# A nanobody against a Perkinsus ubiquitin-like domain-containing protein

Target sequence: MQEVTVVPPPPPPLLLFVVNVKTAATVWIEVSQSDKVSMLKNYTLKKTGIPVEEQILLHSGEELKDEYVLRDCAAALQDNNVVHLVDRRDAPGEITAEEAVTGEAVPAAAHTNN

Starting nanobody sequence: QVQLVESGGGLVQPGGSLRLSCVASGFTVRYYFMNWFRQAPGKEREFVAGVVPRSVSTYYADSVKGRFTVSRDDAKNTVYLQMNSLKPEDTGVYYCKRIARRPSADLWGQGTQVTVSS

This is the structural model for those sequences.
């Protein structure tokens, strides 16, 4: 009696369009359905320079949280799906007194916190 | 004190319209990502729509794109969600959210109920 071991083929990769909501800049990210969202954020960092802690990823109404595995997301990710990227750096960390008075961010020559 | 107060929810028939308001106090909405989320009973909150800081640019969940419009009125420090062609699956509590650079400064409103049924 001999038991045959069959190695299943790896699942096909997903190609995702990560679209920055402010700039409309789009990067293609190849991932595995077995990857965690934290890995998707690392790939996005490599292509955009946006630190992982500054990234919010949105897909089909779901915020993709770091601990999620991509195949387990509530709205199943499909090949060529769009993922919206919100870069937290585009919101202020702190508004300076000059920004509060003018209602706009002051150019780099002034003291600001962002 | 900083806060967000949603209003404008109600009962509406399928195909109807509602306009939600989110009035902010203690900060200027223009400078933040201002998002709408919704939550159906027994489900997680889901993103609906958002507006980009200092810009007229907006972004939407696929399920609402073309039916909902988010906007911001800087003079009234208010964010709006115009909901057209409403469907029963749009039923839920709608929340306004401020997204800051630091997650600890994110802010939720208390929500407003939207019910779409015949």
């Amino acid at each position: 009696m001999q038991e045959v071991t069959v190695v299943p083929p790896p699942p096909p990769p997903l190609l995702l369009f990560v679209v920055n909501v402010k700039t409309a800049a789009t990067v293609w990210i190849e991932v595995s359905q077995s990857d965690k969202v934290s890995m998707l954020k690392n790939y996005t960092l490599k292509k955009t320079g946006i630190p992982v802690e500054e990234q919010i990823l949105l897909h089909s109404g779901e915020e993709l949280k770091d601990e999620y595995v991509l195949r387990d997301c509530a709205a199943a990710l499909q090949d060529n799906n769009v993922v919206h990227l919100v870069d937290r750096r585009d919101a202020p960390g702190e508004i300076t007194a000059e920004e509060a008075v003018t209602g706009e961010a002051v150019p780099a020559a002034a003291h600001t916190n962002n | 004190q900083v806060q967000l107060v949603e209003s404008g929810g109600g009962l509406v028939q399928p195909g109807g319209s509602l306009r939600l308001s989110c009035v902010a106090s203690g900060f200027t909405v223009r400078y933040y990502f201002m998002n709408w989320f919704r939550q159906a009973p027994g489900k997680e909150r889901e993103f609906v729509a958002g507006v980009v800081p200092r810009s007229v640019s907006t972004y939407y969940a696929d399920s609402v794109k073309g039916r909902f419009t988010v906007s911001r009125d800087d003079a009234k420090n208010t964010v709006y969600l115009q909901m057209n062609s409403l469907k029963p699956e749009d039923t839920g509590v709608y929340y306004c959210k401020r997204i800051a650079r630091r997650p600890s400064a994110d802010l939720w409103g208390q929500g407003t109920q939207v019910t779409v049924s015949s």

The site on this Perkinsus protein combined nonpolar residues (V21, I56, L58, V86) with a charged and loop-forming stretch from D87 to I95. The nanobody's F47, V52 and Y59 met the nonpolar surface, while CDR3 formed salt bridges from R101 to target E54 and from D106 to target R88. Both chains are numbered sequentially, without an antibody numbering scheme.

All structures and binding outcomes here were computed, not measured. Each candidate was built on the current lead, the best design up to that point, and compared with it.

## Candidate 1: A105Y

Relative to the starting design, A105Y was predicted to make a better binder. The CDR3 alanine had made no lasting contact, whereas tyrosine lay against target I95, probably because its longer side chain could reach that nonpolar surface. The pose shifted, adding a salt bridge from binder R98 to target E99 and packing between binder R101 and target E54. This candidate became the current lead.

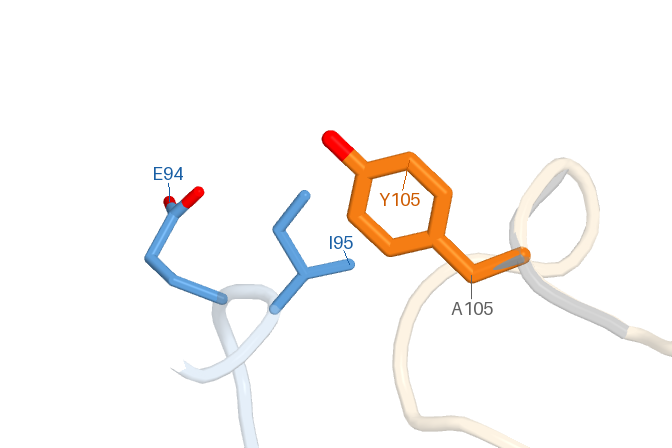
A105Y near target E94 and I95, with the old binder laid onto the new pose, the old side chain gray, the new one orange and target residues blue. Here and below, any dashes link polar atoms that lie close in one sampled model; the description keeps to bonds found in a majority of the models.

## Candidate 2: G26T+V52Q

Checked in silico, G26T+V52Q looked like a large downgrade, and no reliable pose emerged. In the lead, G26 in CDR1 had only grazed target E99, while V52 in CDR2 rested against target V21 and K22. Polar glutamine may have suited that contact poorly, but neither substitution was tested alone.

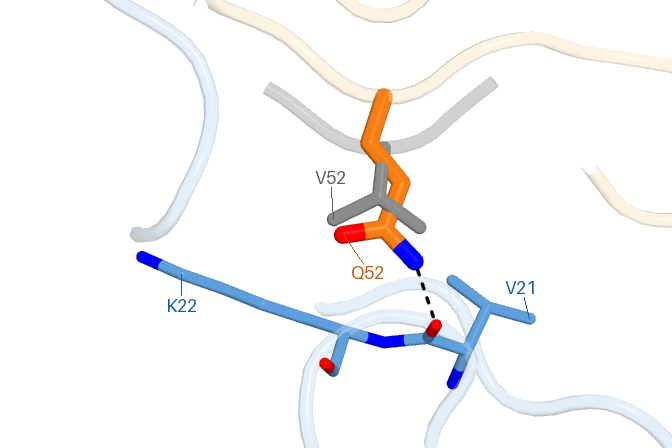
V52Q beside target V21 and K22.

## Candidate 3: F27R

With F27R swapped in, the nanobody ended up a weaker predicted binder. The CDR1 phenylalanine had scarcely met target E99, and arginine settled against target I95 without forming a salt bridge. As the pose moved, binder Y32 lost its packing on target P92, and binder R101 its packing on target E54. The phenylalanine may have mattered more for supporting its own loop than for touching the target.

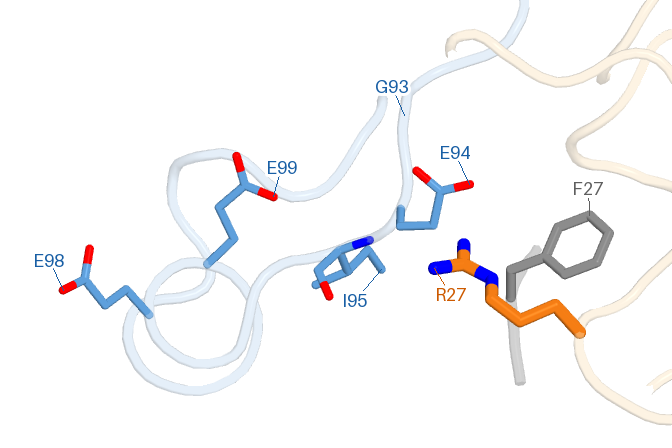
F27R with target G93, E94, I95, E98 and E99.

## Candidate 4: Y59R+R98G

Y59R+R98G was a heavy loss for predicted binding, leaving the complex without a dependable model. Y59 in CDR2 had covered target V21, L58 and V86, a nonpolar patch ill suited to a charge. Glycine at CDR3 position 98 could not keep the salt bridge to target E99. Either change could have been responsible.

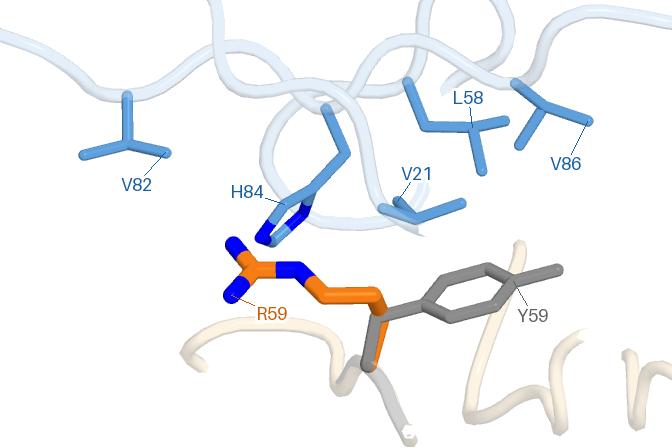
Y59R near target V21, L58, H84 and V86, with the variant laid onto the earlier pose.

## Candidate 5: R102G

Relative to the current lead, R102G gave a roughly equivalent binder in the calculations. This CDR3 arginine had only brushed target R88 and G93, so there was apparently little to lose. In an adjusted pose, binder Y105 gained contact with target E94, while the R98 bridge to target E99 and the R101 packing on target G93 disappeared. The lead was retained.

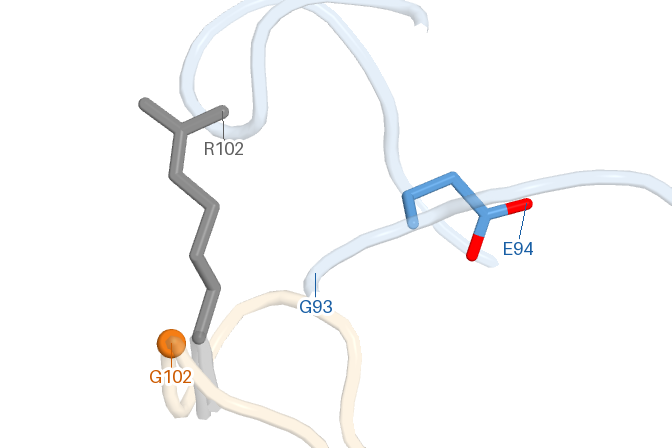
R102G near target G93 and E94.

## Candidate 6: F33V+R101N

In silico, F33V+R101N looked like a severe downgrade and could not be placed with confidence. F33 in CDR1 had lain across target V86, D87, D90 and A91. R101 had packed against target E54, R88, R89 and G93, pairing its charge with E54 and its backbone with that of target P92. Both replacements were smaller and probably left gaps, though their effects could not be separated.

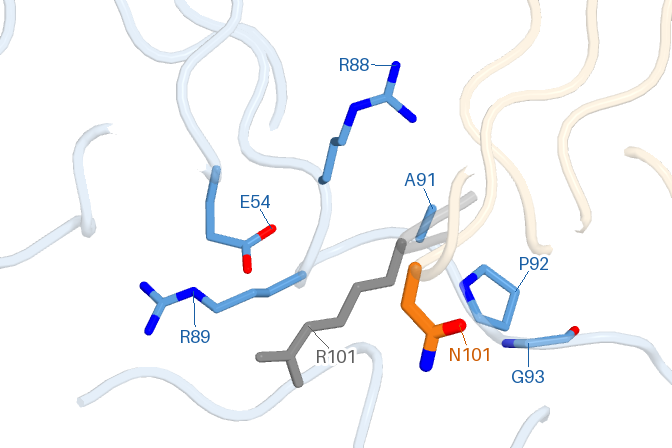
R101N among target E54, R88, R89, P92 and G93.

## Candidate 7: V52E+Y105W

Swapping in V52E+Y105W left a much weaker predicted binder with no trustworthy pose. Glutamate brought a charge to where valine had met target V21 and K22, and tryptophan enlarged the ring that had touched target I95. This second poor result with a polar residue at binder position 52 suggested a nonpolar preference, although both involved another substitution.

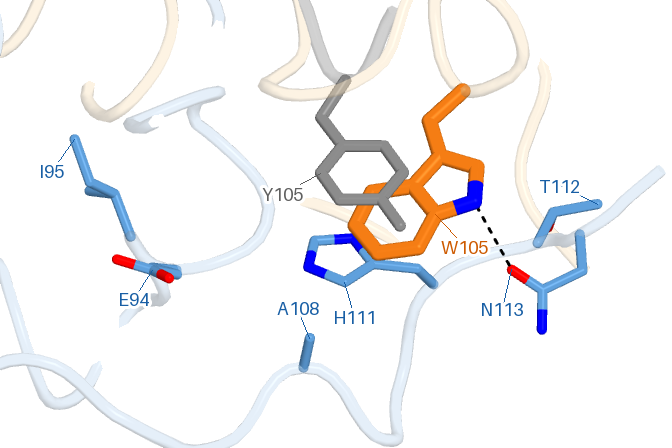
Y105W with target E94, I95, A108 and H111.

## Candidate 8: R101K

R101K was a large loss for modelled binding. Lysine preserved the backbone hydrogen bond to target P92 but neither the E54 salt bridge nor the surrounding packing. The pose also moved, separating binder F33 from target D87. Positive charge alone was evidently insufficient, and arginine's reach and flat guanidinium group probably mattered.

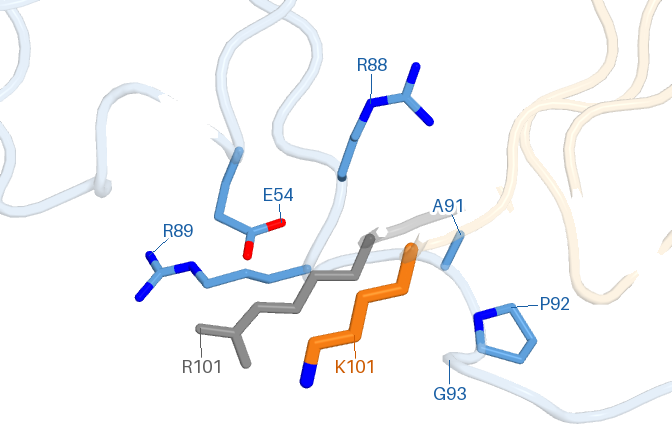
R101K among target E54, R88, R89, P92 and G93.

## Candidate 9: R101Y

Against the current lead, R101Y was predicted to make a far poorer binder, and its placement was unresolved. Tyrosine offered a flat surface but no charge to pair with target E54. Taken with the lysine result, this suggested that the position needed arginine's shape and charge together.

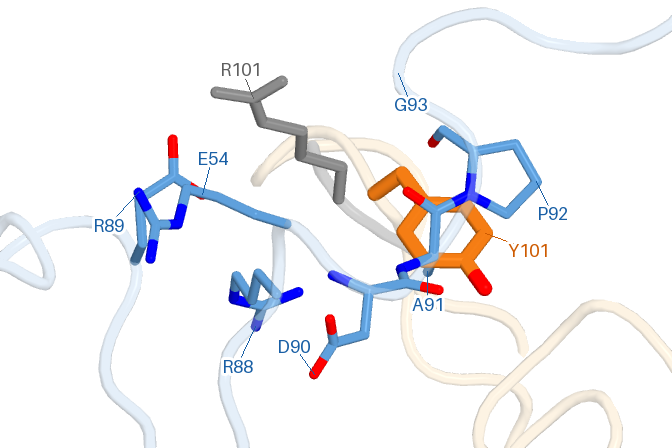
R101Y near target E54, R88, R89 and P92, with the variant laid onto the earlier pose.

## Candidate 10: I99Y

The computed check of I99Y showed a steep downgrade. Tyrosine kept this CDR3 position against target I56 and added a hydrogen bond to target E63, with which binder K97 also formed a salt bridge. However, the pose shifted, binder F33 left target D87, and binder R101 lost its backbone bond to target P92. Accommodating the larger ring seemed to cost more than the new polar contacts returned.

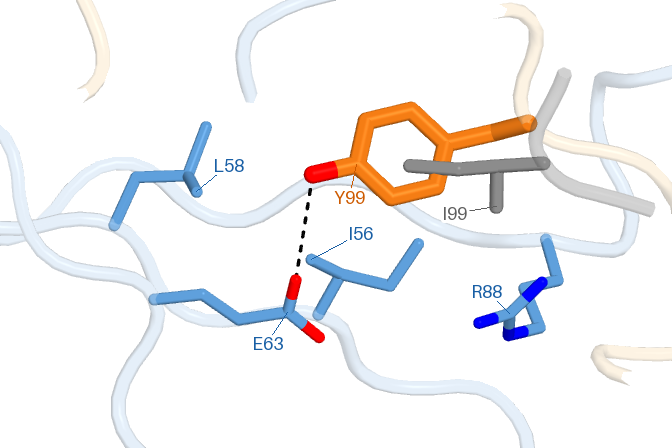
I99Y with target I56, L58, E63 and R88.

## Candidate 11: Y31R+Y105R

With Y31R+Y105R in place, the nanobody became a stronger predicted binder. At CDR1 position 31, arginine lay against target P92 as tyrosine had. At position 105, it kept the contact with target I95, extended along G93 and E94, and hydrogen-bonded to the backbone of P92 and G93. Arginine is well suited to donating hydrogen bonds to exposed loop carbonyls, which plausibly explained the gain, but neither substitution was isolated. Both were carried into the new lead.

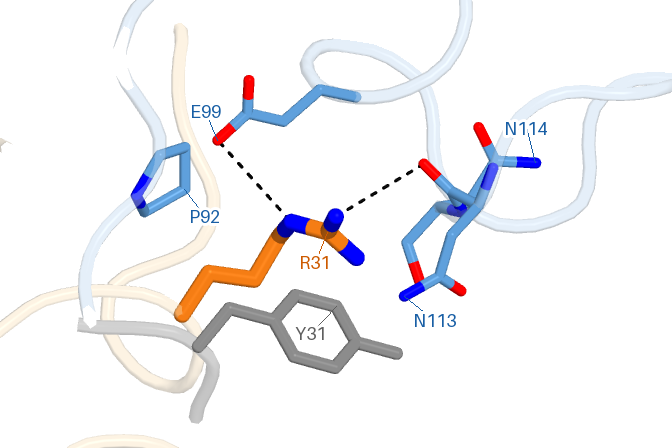
Y31R with target P92, E99, N113 and N114.

## Candidate 12: Y59W+R102T

Y59W+R102T was a major loss for predicted binding. Tryptophan still covered target V21, L58 and V86 and also reached H84. Threonine gave up the salt bridge that R102 made with target E94 in the current lead, and only skimmed target R88. Binder R101 also stopped packing against target E54. These changes did not reveal which substitution caused so large a drop.

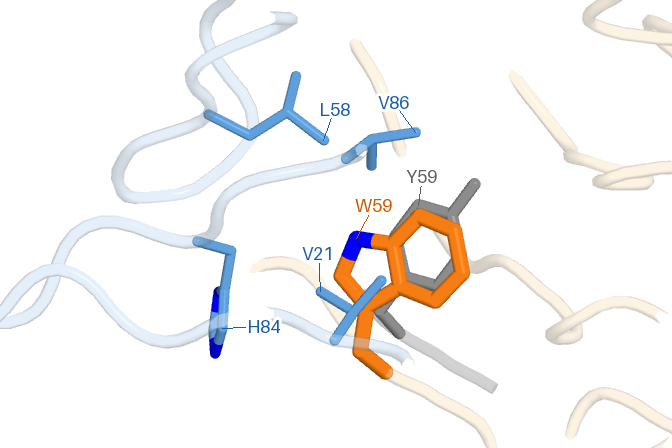
Y59W against target V21, L58, H84 and V86.

## Candidate 13: P103W

Compared with the current lead, P103W made a much poorer binder in the model, with no credible pose. The CDR3 proline had rested on target R88. Tryptophan added bulk and removed proline's backbone constraint, either of which could have disturbed the loop.

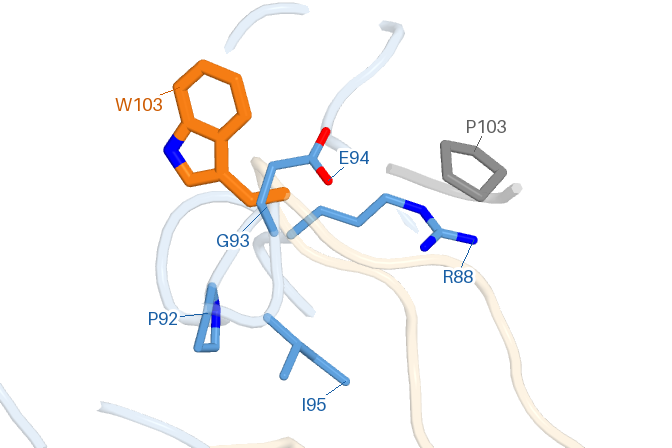
P103W near target R88, P92, G93 and I95, with the variant laid onto the earlier pose.

## Candidate 14: P103G

Checked computationally, P103G looked like a large downgrade. Glycine made no persistent target contact, and the nanobody adopted a different pose. Since both a large and a minimal replacement fared badly, proline's compact, rigid ring probably helped shape CDR3 against target R88.

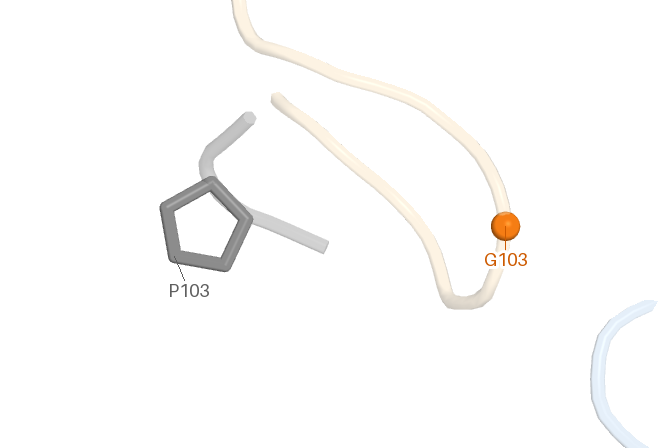
P103G, with the old binder laid onto the new pose and no target residue near enough to draw.

## Candidate 15: F33L+A100P

Swapping in F33L+A100P produced a far weaker predicted binder whose position remained uncertain. Leucine removed the aromatic face beside target V86, D87, D90 and A91. In CDR3, A100 had hydrogen-bonded to target R88 through its backbone, which proline would constrain and deprive of its amide hydrogen. Either change offered a plausible cause.

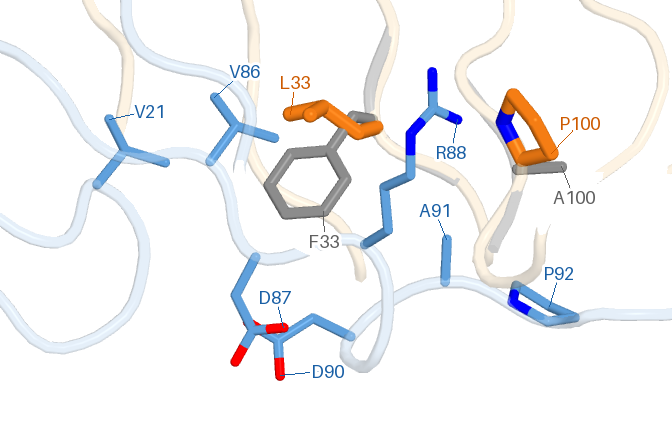
F33L+A100P near target V86, D87, R88 and D90, with the variant laid onto the earlier pose.

## Candidate 16: F33S+R102L

F33S+R102L was a substantial loss for computed binding, and no convincing complex formed in the model. Serine was probably too small to replace the ring's packing from target V86 to A91, and leucine could not pair with target E94. The earlier tolerance of R102G pointed toward position 33, without proving it responsible.

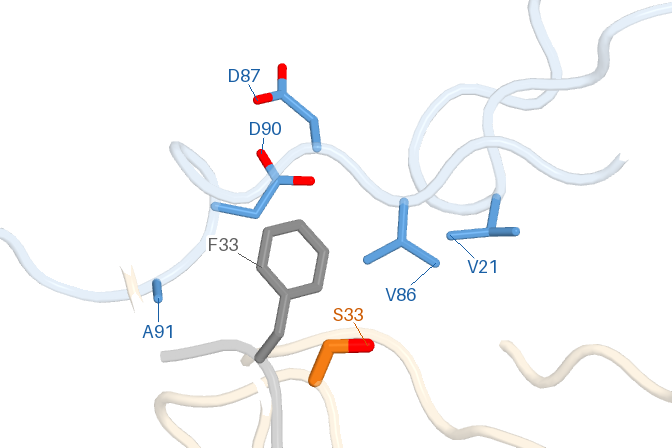
F33S with target V21, V86, D87, D90 and A91.

## Candidate 17: F33Y+R102G

Relative to the current lead, F33Y+R102G was predicted to give a comparable binder. In a shifted pose, tyrosine packed against target V21, V86 and D90 and hydrogen-bonded to D90. Glycine surrendered the bridge to target E94, touching target R88 and G93 only lightly. That bridge therefore seemed dispensable, at least alongside Y33. The lead was unchanged.

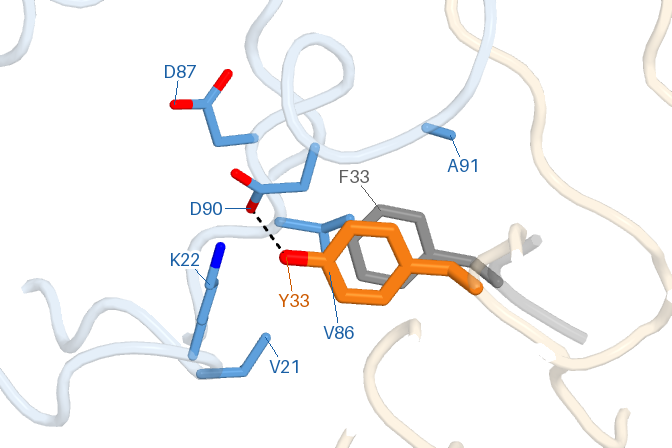
F33Y with target V21, V86, D87 and D90.

## Candidate 18: T28K

In silico, T28K looked like a wash. The CDR1 threonine had been at the fringe of target E99, and lysine found no stable partner. A nearby opposite charge apparently offered little at this edge of the interface, and the substitution was not kept.

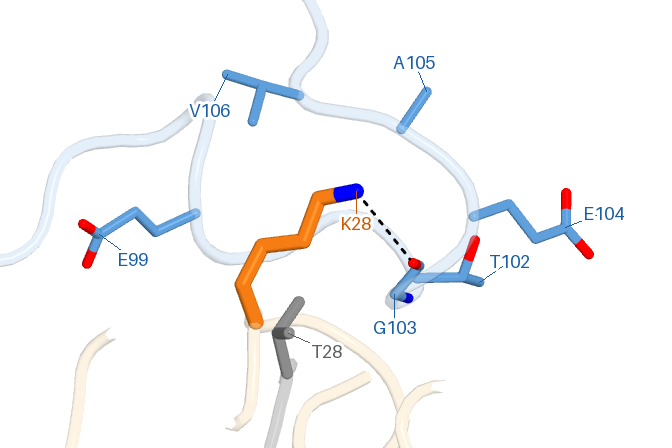
T28K with target E99, T102, G103 and E104.

## Candidate 19: F33Y

With F33Y alone, the nanobody was predicted to bind much like the current lead. Tyrosine kept the packing on target V86 and D90, traded that on D87 and A91 for V21, and hydrogen-bonded to D90 and the D87 backbone. Binder P53 also met target D90. The new bonds may only have repaid the cost of removing water from the hydroxyl, and F33 stayed. The similar result of candidate 17 again suggested that R102G cost little.

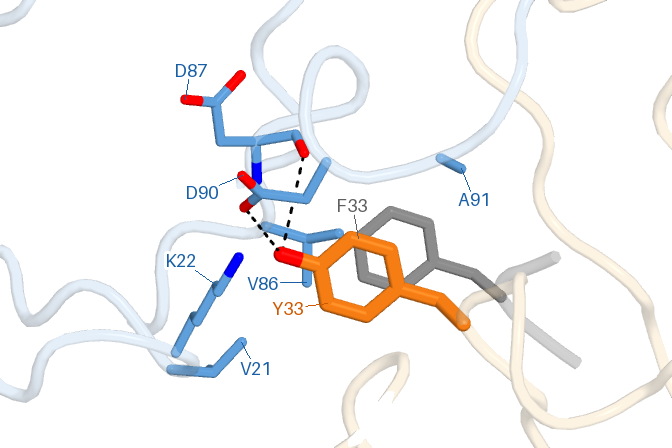
F33Y beside target V21, V86, D87, D90 and A91.

## The resulting design

The best design was candidate 11, which differed from the start by Y31R+A105R. Its predicted binding was far better than that of the starting nanobody, and its interface was modelled with moderate confidence.

Final nanobody sequence: QVQLVESGGGLVQPGGSLRLSCVASGFTVRRYFMNWFRQAPGKEREFVAGVVPRSVSTYYADSVKGRFTVSRDDAKNTVYLQMNSLKPEDTGVYYCKRIARRPSRDLWGQGTQVTVSS

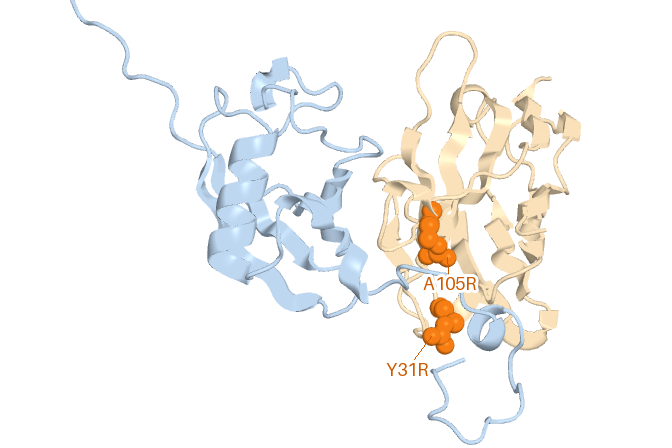
The final complex, with the target pale blue, the binder pale orange and side chains that differ from the start shown as orange spheres.

## What this target wants from a binder

The predictions favored a CDR3 fitted closely around target R88 and the following loop. Single substitutions supported arginine at binder position 101 for target E54, proline at 103 against target R88, and isoleucine over tyrosine at 99 against target I56. Position 105 did best with a long side chain reaching target I95: tyrosine improved on alanine, and arginine, introduced with R31, added bonds to the loop backbone. The A100 backbone bond and D106 salt bridge to target R88 were present in both the starting and final designs, though their contributions were never isolated.

Outside CDR3, the models favored phenylalanine or tyrosine at 33, valine at 52 and tyrosine at 59 around target V21, L58 and V86, although the case against other residues there rested on paired substitutions. Framework F47, against target L58 and G61, went untested. Binder position 28 tolerated lysine, and 102 tolerated glycine.

The predictions argued against replacing R101, even with lysine, altering P103, enlarging I99 or putting arginine at 27. More tentatively, they disfavored nonaromatic residues at 33 and polar ones at 52. Added contacts did not by themselves improve predicted binding, particularly when existing ones were displaced.